# Designing a minibinder against TraB

The target was the conjugal transfer protein TraB from Streptomyces albidoflavus.

Target sequence: MSTDYSSVQRKLRILAKDMDNAAEDLAMMRRRMKADAGYALVTVDDLADANVSDSYVYLTGEVANQLGAAVTRVRDAQSAAEGGASAARAAGRVHRRKYGELHEIRTARTGSRGKTPKPGFFEE

Starting binder: MSDDDDDDDERRLFRRLLRILQKRRSWLQSQLDAFERRREDDGDDGSEDDEDRKDHIEKAYDLIDDRIDELEDFLDD

The predicted pose of the binder on its target:
């Protein structure tokens, strides 16, 4: 349907909240993946202590390294989600600054008088 | 002999590690699927921060997916 001031403000608040929730989910996953990297490092030590082939030890070490790199990527994704939330809030402030006064005027006139403004008032 | 017993323990550890990686890959895939659903709903309006977030998740997915492929090849299963 048509977009109005309140609808834009609501959409920006929802976007910011969604980005905050995404950042929280990414933070939780980052912690879990960091624990997985630690488990892989312990597994490397266990395999080396068991005198298994160097191929197994090497492959497990590469898993640990790649899990560490993935943790870094998830942390950076978390930072991007936090930036998105901040940007949505900033957009909401700009939108309110540009259009909020007009919205207050229109809401006050509709609520107390029940009439539209005179035609010449808004034509300019 | 004892080498054969060590191989069974090694394979068990590798299968556990593979299961962990598969769980993380699945979570990362669900995040990428959510990006596609939001893009379809909102059209083609990715913000710079959303694109950065998607890019980092894709790279994390690729890193984990490459290790899964290598472990599967090594395990012969």
């Amino acid at each position: 349907m048509s977009t109005d001031y309140s609808s834009v403000q609501r959409k920006l608040r929802i976007l910011a909240k969604d980005m905050d929730n995404a950042a929280e989910d990414l933070a939780m996953m980052r912690r879990r993946m960091k624990a997985d990297a630690g488990y892989a490092l312990v597994t490397v030590d266990d395999l080396a202590d068991a005198n298994v082939s160097d191929s197994y030890v090497y492959l497990t070490g590469e898993v640990a390294n790649q899990l560490g790199a993935a943790v870094t990527r998830v942390r950076d994704a978390q930072s991007a989600a936090e930036g998105g939330a901040s940007a949505a809030r900033a957009a909401g402030r700009v939108h309110r600054r540009k259009y909020g006064e007009l919205h207050e005027i229109r809401t006050a006139r509709t609520g107390s008088r029940g009439k539209t403004p005179k035609p010449g008032f808004f034509e300019e | 002999m004892s080498d054969d017993d060590d191989d069974d323990d090694e394979r068990r550890l590798f299968r556990r590690l593979l299961r962990i990686l598969q769980k993380r890959r699945s979570w990362l895939q669900s995040q990428l699927d959510a990006f596609e659903r939001r893009r379809e709903d909102d059209g083609d309006d990715g913000s710079e921060d959303d694109e950065d977030r998607k890019d980092h998740i894709e790279k994390a997915y690729d890193l984990i997916d490459d290790r899964i492929d290598e472990l599967e090849d090594f395990l012969d299963d």

All structures and binding effects described here were computed, not measured.

## The faces of the binder's two helices

Step 1 combined Arg38Leu in the binder's first helix with Leu63Phe in its second, and ranked far worse than the starting design. Arg38 had only grazed target Met19, while Leu63 had rested on target Ala69 and Ala70. The variant could not be placed reliably, so its new contacts were unknown.

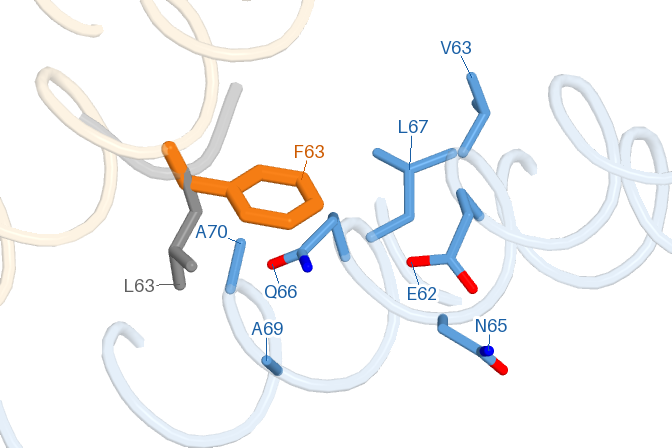
Leu63Phe overlaid on the earlier pose near target Gln66, Ala69 and Ala70, with the old side chain gray, the new one orange and target residues blue. In every panel, a dashed line is a polar contact in that particular model; the description keeps to bonds found in a majority of the models.

Step 2, Ile20Asp with Phe74Leu, scored far below the incumbent, the best design so far. Ile20 had lain against target Asp36, and Phe74, near the binder's C-terminus, against target Tyr56 and Leu59. No dependable pose emerged. Repulsion between aspartates and the loss of an aromatic ring were both plausible causes.

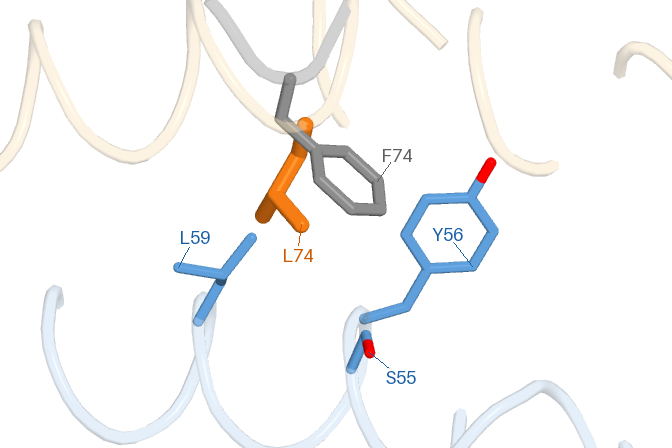
Phe74Leu on the earlier pose, beside target Tyr56 and Leu59.

In step 3, Glu10Phe and Asp50Leu together ranked worse. Glu10, early in the first helix, had touched target Val52 and Tyr56, whereas Asp50 in the second had scarcely reached target Met19. The new arrangement was too uncertain to show which change was responsible.

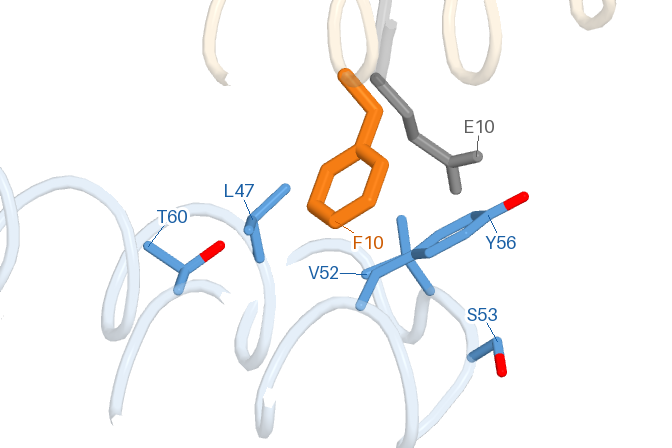
Glu10Phe near target Leu47, Val52 and Tyr56.

Step 4 paired Arg24Ala with Phe74Met and ranked far worse, with no trustworthy placement. Arg24 had done two jobs, packing against target Met29 and Met33 and forming a salt bridge with target Asp36. Alanine has neither the reach nor the charge for this, although losing the Phe74 ring may also have mattered.

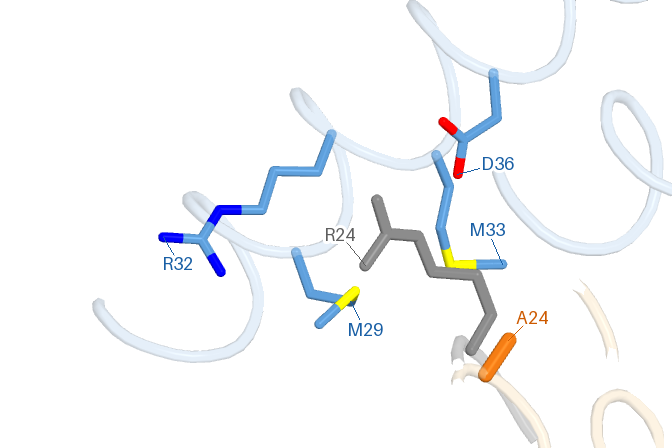
Arg24Ala on the earlier pose, with target Met29, Met33 and Asp36.

Leu13Ile and Phe14Tyr, neighbors in the first helix, scored below the incumbent in step 5. Leu13 had met target Thr43, and Phe14 target Tyr56 and Leu59. Shifted branching or an added hydroxyl may have disturbed the fit, but the model was too uncertain to tell.

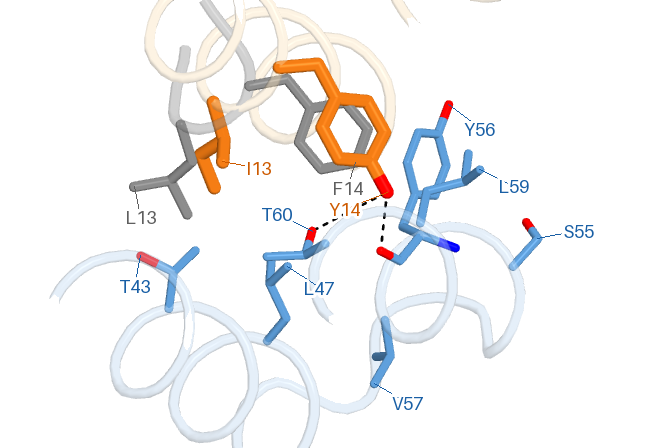
Leu13Ile and Phe14Tyr near target Thr43, Tyr56 and Leu59.

Step 6 introduced Asp6Glu and Leu17Phe, and ranked better. Binder position 6 had no lasting contact before or after. Leu17 had touched only target Tyr39, while Phe17 also reached target Ala40, Thr43, Thr60 and Val63. The ring probably helped by filling space between two target helices, though it was not tested alone. Both changes were carried forward.

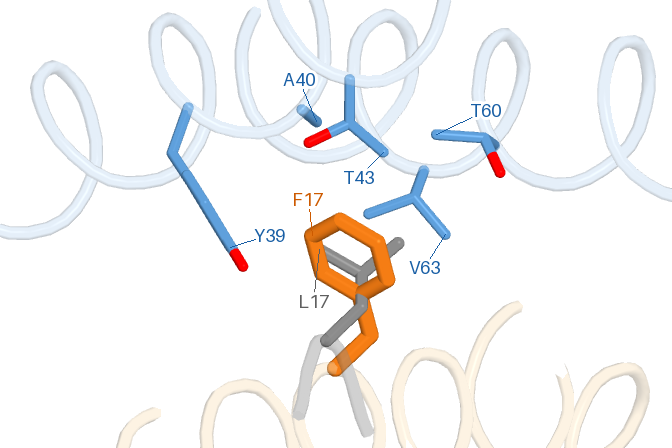
Leu17Phe among target Tyr39, Ala40, Thr43, Thr60 and Val63.

## Around binder Arg38 and Arg53

Step 7, Arg38Met with Arg53Gln, scored far below the new incumbent. There, Arg38 had formed a salt bridge with target Asp18, and Arg53 in the second helix had lain against target Met19 and Ala81. The variant lacked a credible pose, and losing either long, positive side chain could have been the cause.

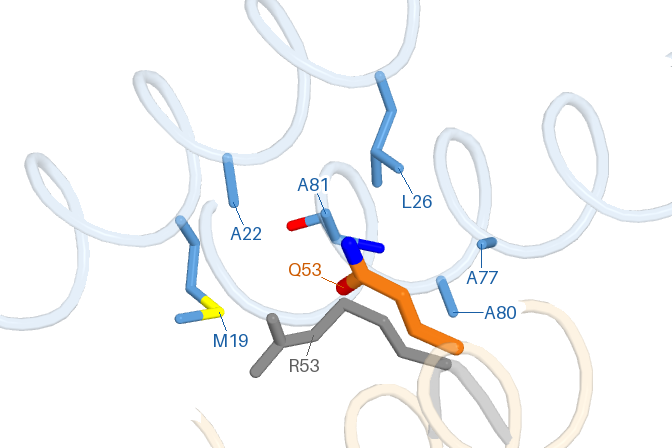
Arg53Gln on the earlier pose, near target Met19 and Ala81.

In step 8, Glu10Asn and Arg38Met ranked far worse, and the binder's position was unresolved. Asparagine is shorter than the glutamate that had reached target Val52 and Tyr56, and methionine cannot form a salt bridge with target Asp18. Suspicion again fell on losing Arg38, but that change never came alone.

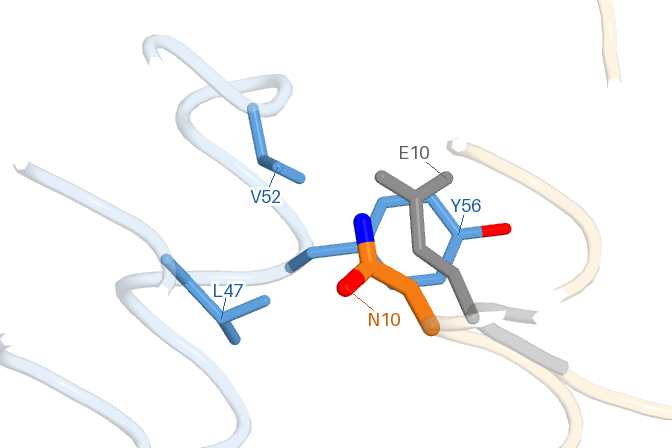
Glu10Asn on the earlier pose, beside target Val52 and Tyr56.

Trp27Asn and Arg53Val made up step 9, which scored far below the incumbent. Trp27 in the first helix had covered target Asp25, Leu26 and Met29, and Arg53 had extended to target Met19 and Ala81. Both replacements were much smaller and may have left gaps, though no reliable structure was available to check.

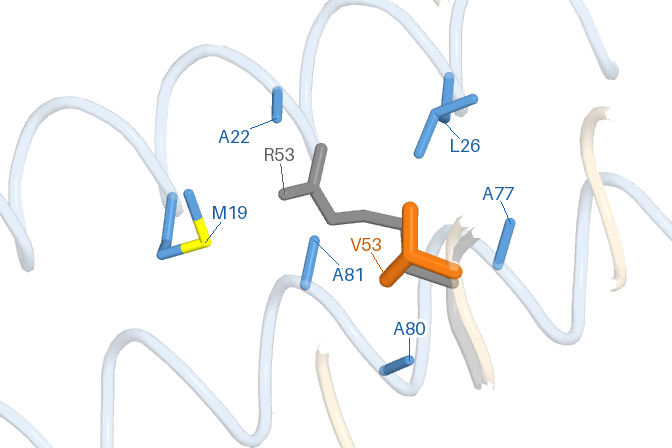
Arg53Val on the earlier pose, with target Met19, Leu26 and Ala81.

## Along the target's alanine-rich helix

Step 10 tested Leu63Phe alone, and it ranked far worse. Leucine had fitted against target Ala69 and Ala70; with phenylalanine, no convincing complex was predicted. Alanines leave a helix's backbone close to its partner, so a rigid ring may have lacked room. This change could by itself have accounted for step 1.

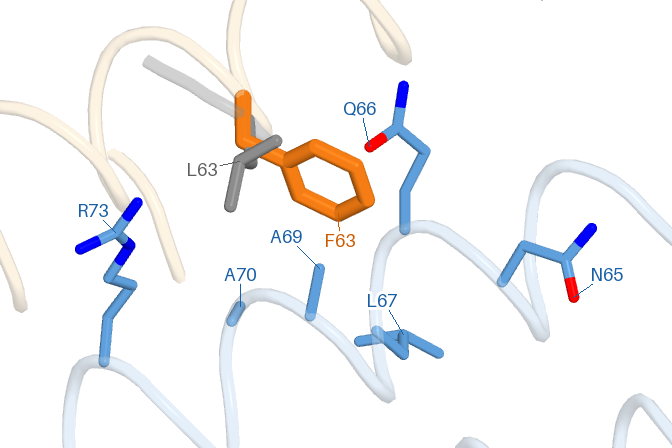
Leu63Phe on the earlier pose, facing target Ala69, Ala70 and Arg73.

Step 11 tested Asp49His alone, and it scored above the incumbent. Early in the second helix, Asp49 had touched target Gly83, whereas His49 lay across both Gly83 and Gly84. Glycines expose the backbone, which a flat imidazole plausibly covered better than a strongly hydrated carboxylate. His49 was kept.

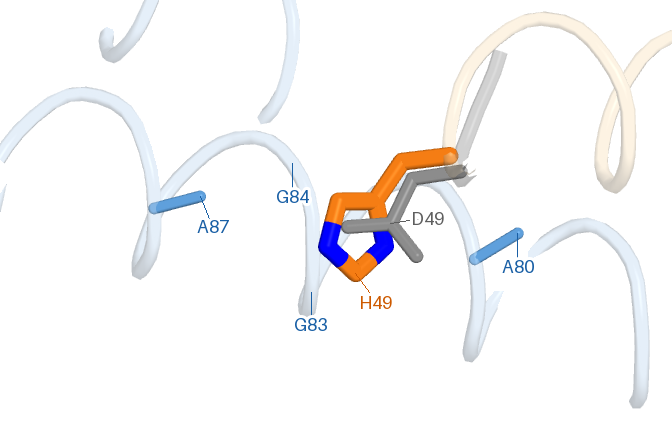
Asp49His beside target Gly83 and Gly84.

With Ala60Asn and Phe74Tyr, step 12 ranked far worse. Ala60 had sat against target Ala70 and Arg73, and Phe74 against target Tyr56 and Leu59. New contacts could not be assigned with confidence. Asparagine may have crowded the closely spaced helices, or the tyrosine hydroxyl may have suited its nonpolar surroundings poorly.

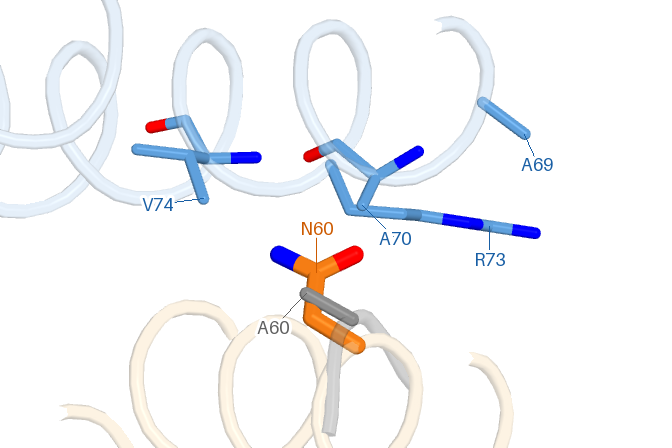
Ala60Asn on the earlier pose, near target Ala70 and Arg73.

Step 13 joined Trp27Asn to Arg53Tyr and scored far below the incumbent, without a settled pose. Trp27 had hydrogen-bonded to target Asp25 and touched target Met28, Met29 and Arg32. Arg53 had reached among target Met19, Leu26, Ala77 and Ala81. Losing either the broad indole or arginine's flexibility could have explained the result.

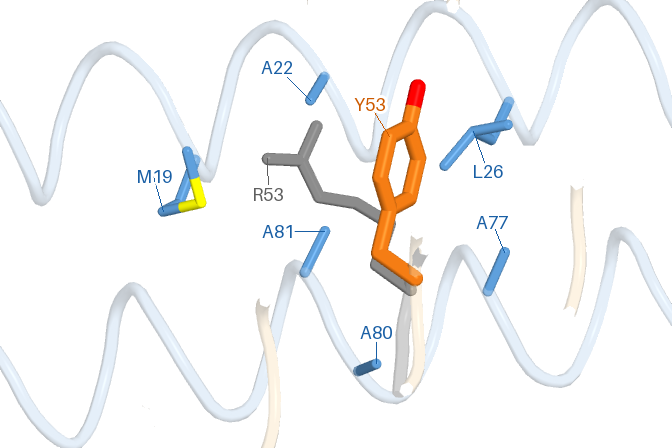
Arg53Tyr on the earlier pose, among target Met19, Leu26, Ala77 and Ala81.

In step 14, Arg53Trp with Ile57Val ranked far worse. Ile57 had shared target Leu26 and Ala77 with Arg53, one helical turn away. The variant's placement was uncertain, but a bulky ring beside a shortened neighbor presumably matched this patch less well.

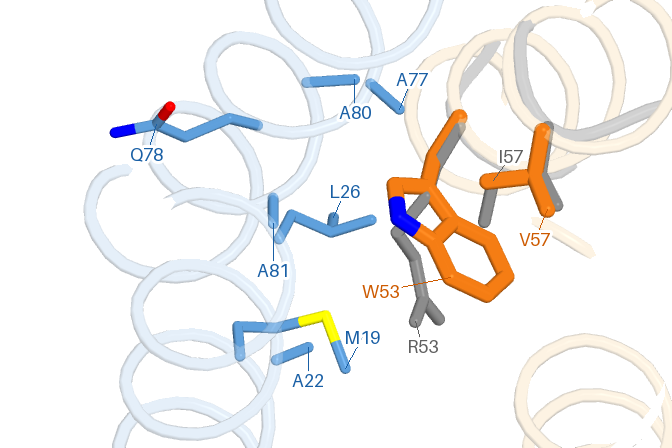
Arg53Trp and Ile57Val on the earlier pose, near target Met19, Leu26 and Ala77.

## Charged edges and neighboring packing sites

Step 15 combined Glu10Phe with Lys59Glu and ranked better. Phe10 retained the contacts with target Val52 and Tyr56 and added target Leu47. In the second helix, Lys59 had held a positive charge near target Arg73, and Glu59 replaced that likely repulsion with a salt bridge. Both changes were kept, and either could have contributed. Glu10Phe had also appeared in step 3, a reminder that a losing pair does not condemn each member.

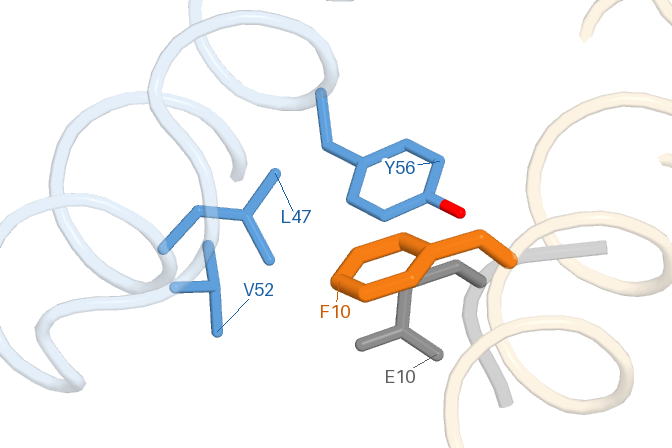
Glu10Phe with target Leu47, Val52 and Tyr56.

Asp42His and Arg67Ala scored above the incumbent in step 16, and both were carried forward. Binder position 42 made no persistent contact in either form. Arg67 had touched target Glu62, Val63 and Gln66, with a salt bridge to Glu62, while Ala67 touched only Gln66. Elsewhere, binder Ile57 gained contact with target Ala77, and binder Ile64 with target Leu67, so the second helix may have settled more snugly. Yet binder Glu70 approached the like charge of target Glu62, and binder Phe14 lost target Thr60. The contacts explained the gain only in part.

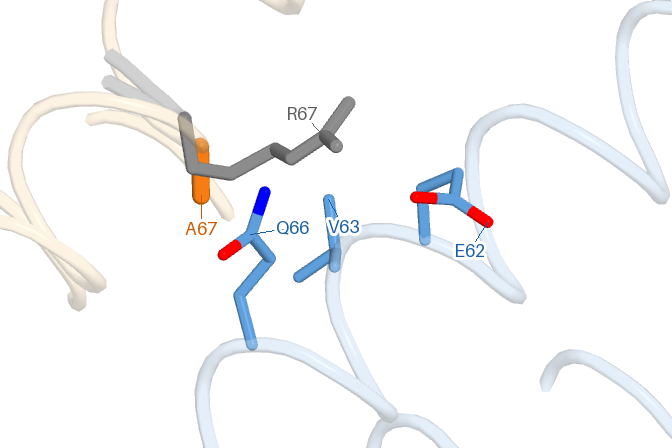
Arg67Ala beside target Glu62, Val63 and Gln66.

Step 17, Arg53Ile with His56Ser, ranked worse. Ile53 kept target Met19 and Ala81 and added Ala80, but lost Leu26 and Ala77. Ser56 touched target Asp76 and Ala77, as histidine had. The shorter reach at position 53 seemed the likelier cause, although binder Arg16 also stopped packing against target Tyr39.

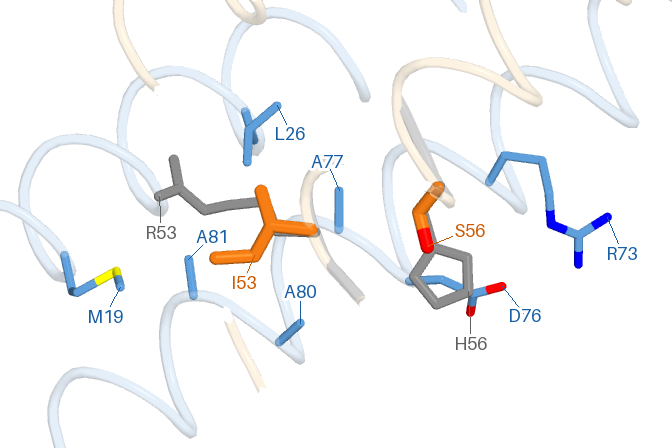
Arg53Ile and His56Ser near target Met19, Leu26, Asp76 and Ala77.

Leu63Met and Leu71Trp scored far below the incumbent in step 18. Met63 kept target Ala69 and Ala70 and added Arg73, while Trp71 met target Leu59 and Val63, as leucine had. However, binder Ile57 lost target Ala77, and binder Ile64 lost target Met33. Extra bulk may have propped the second helix away, though these modest shifts did not fully explain so large a drop.

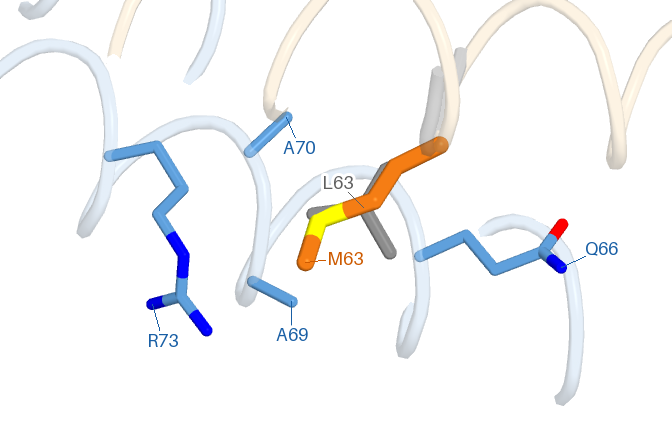
Leu63Met facing target Ala69, Ala70 and Arg73.

Step 19 paired Gly46Leu with His56Ser and ranked about level with the incumbent, which stayed in place. Position 46, in the binder's loop, had no stable contact either way, and Ser56 preserved the contacts with target Asp76 and Ala77. This apparent tolerance of serine pointed further to Arg53Ile as the problem in step 17.

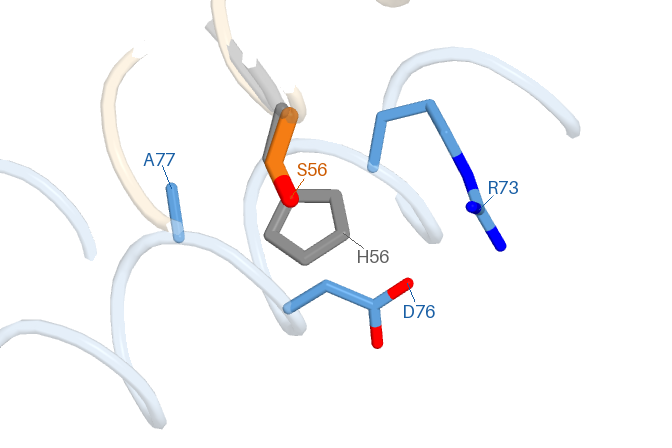
His56Ser beside target Arg73, Asp76 and Ala77.

## The whole interface

The best design came from step 16 and carried Asp6Glu, Glu10Phe, Leu17Phe, Asp42His, Asp49His, Lys59Glu and Arg67Ala. It ranked far better than the start, and its interface was predicted with confidence.

Final binder: MSDDDEDDDFRRLFRRFLRILQKRRSWLQSQLDAFERRREDHGDDGSEHDEDRKDHIEEAYDLIDDAIDELEDFLDD

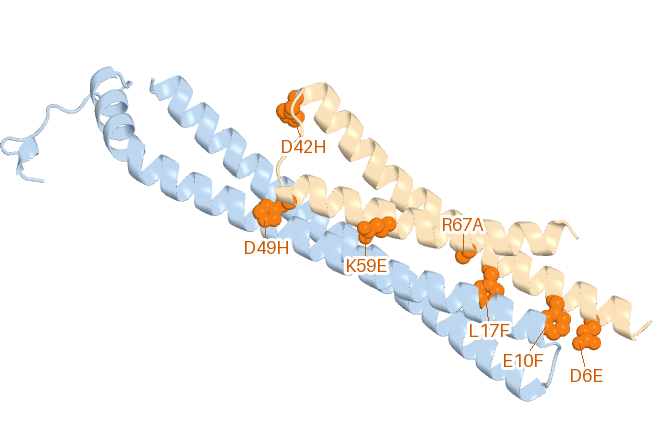
The final complex, with the target pale blue, the binder pale orange and side chains that differ from the start as orange spheres.

On the binder's first helix, the predictions favored phenylalanines at 10, 14 and 17, covering the target surface around Tyr39, Leu47, Tyr56 and Val63. They also favored keeping Leu13 against target Thr43, Arg24 paired with target Asp36, and Trp27 on target Met29.

On the second helix, they favored histidine at 49 over the target's glycines, a long, flexible arginine at 53, and glutamate at 59 opposite target Arg73. Alanines at 60 and 67 and aliphatic side chains at 57, 63, 64 and 71 lined the rest, with Phe74 against target Tyr56 and Leu59. Position 56 appeared more forgiving.

The clearest thing to avoid was phenylalanine at binder position 63. On the weaker evidence of paired changes, the predictions also disfavored replacing Arg24, Trp27, Arg38, Arg53 or Phe74, enlarging positions 60 or 71, and placing an acid at 20 beside target Asp36.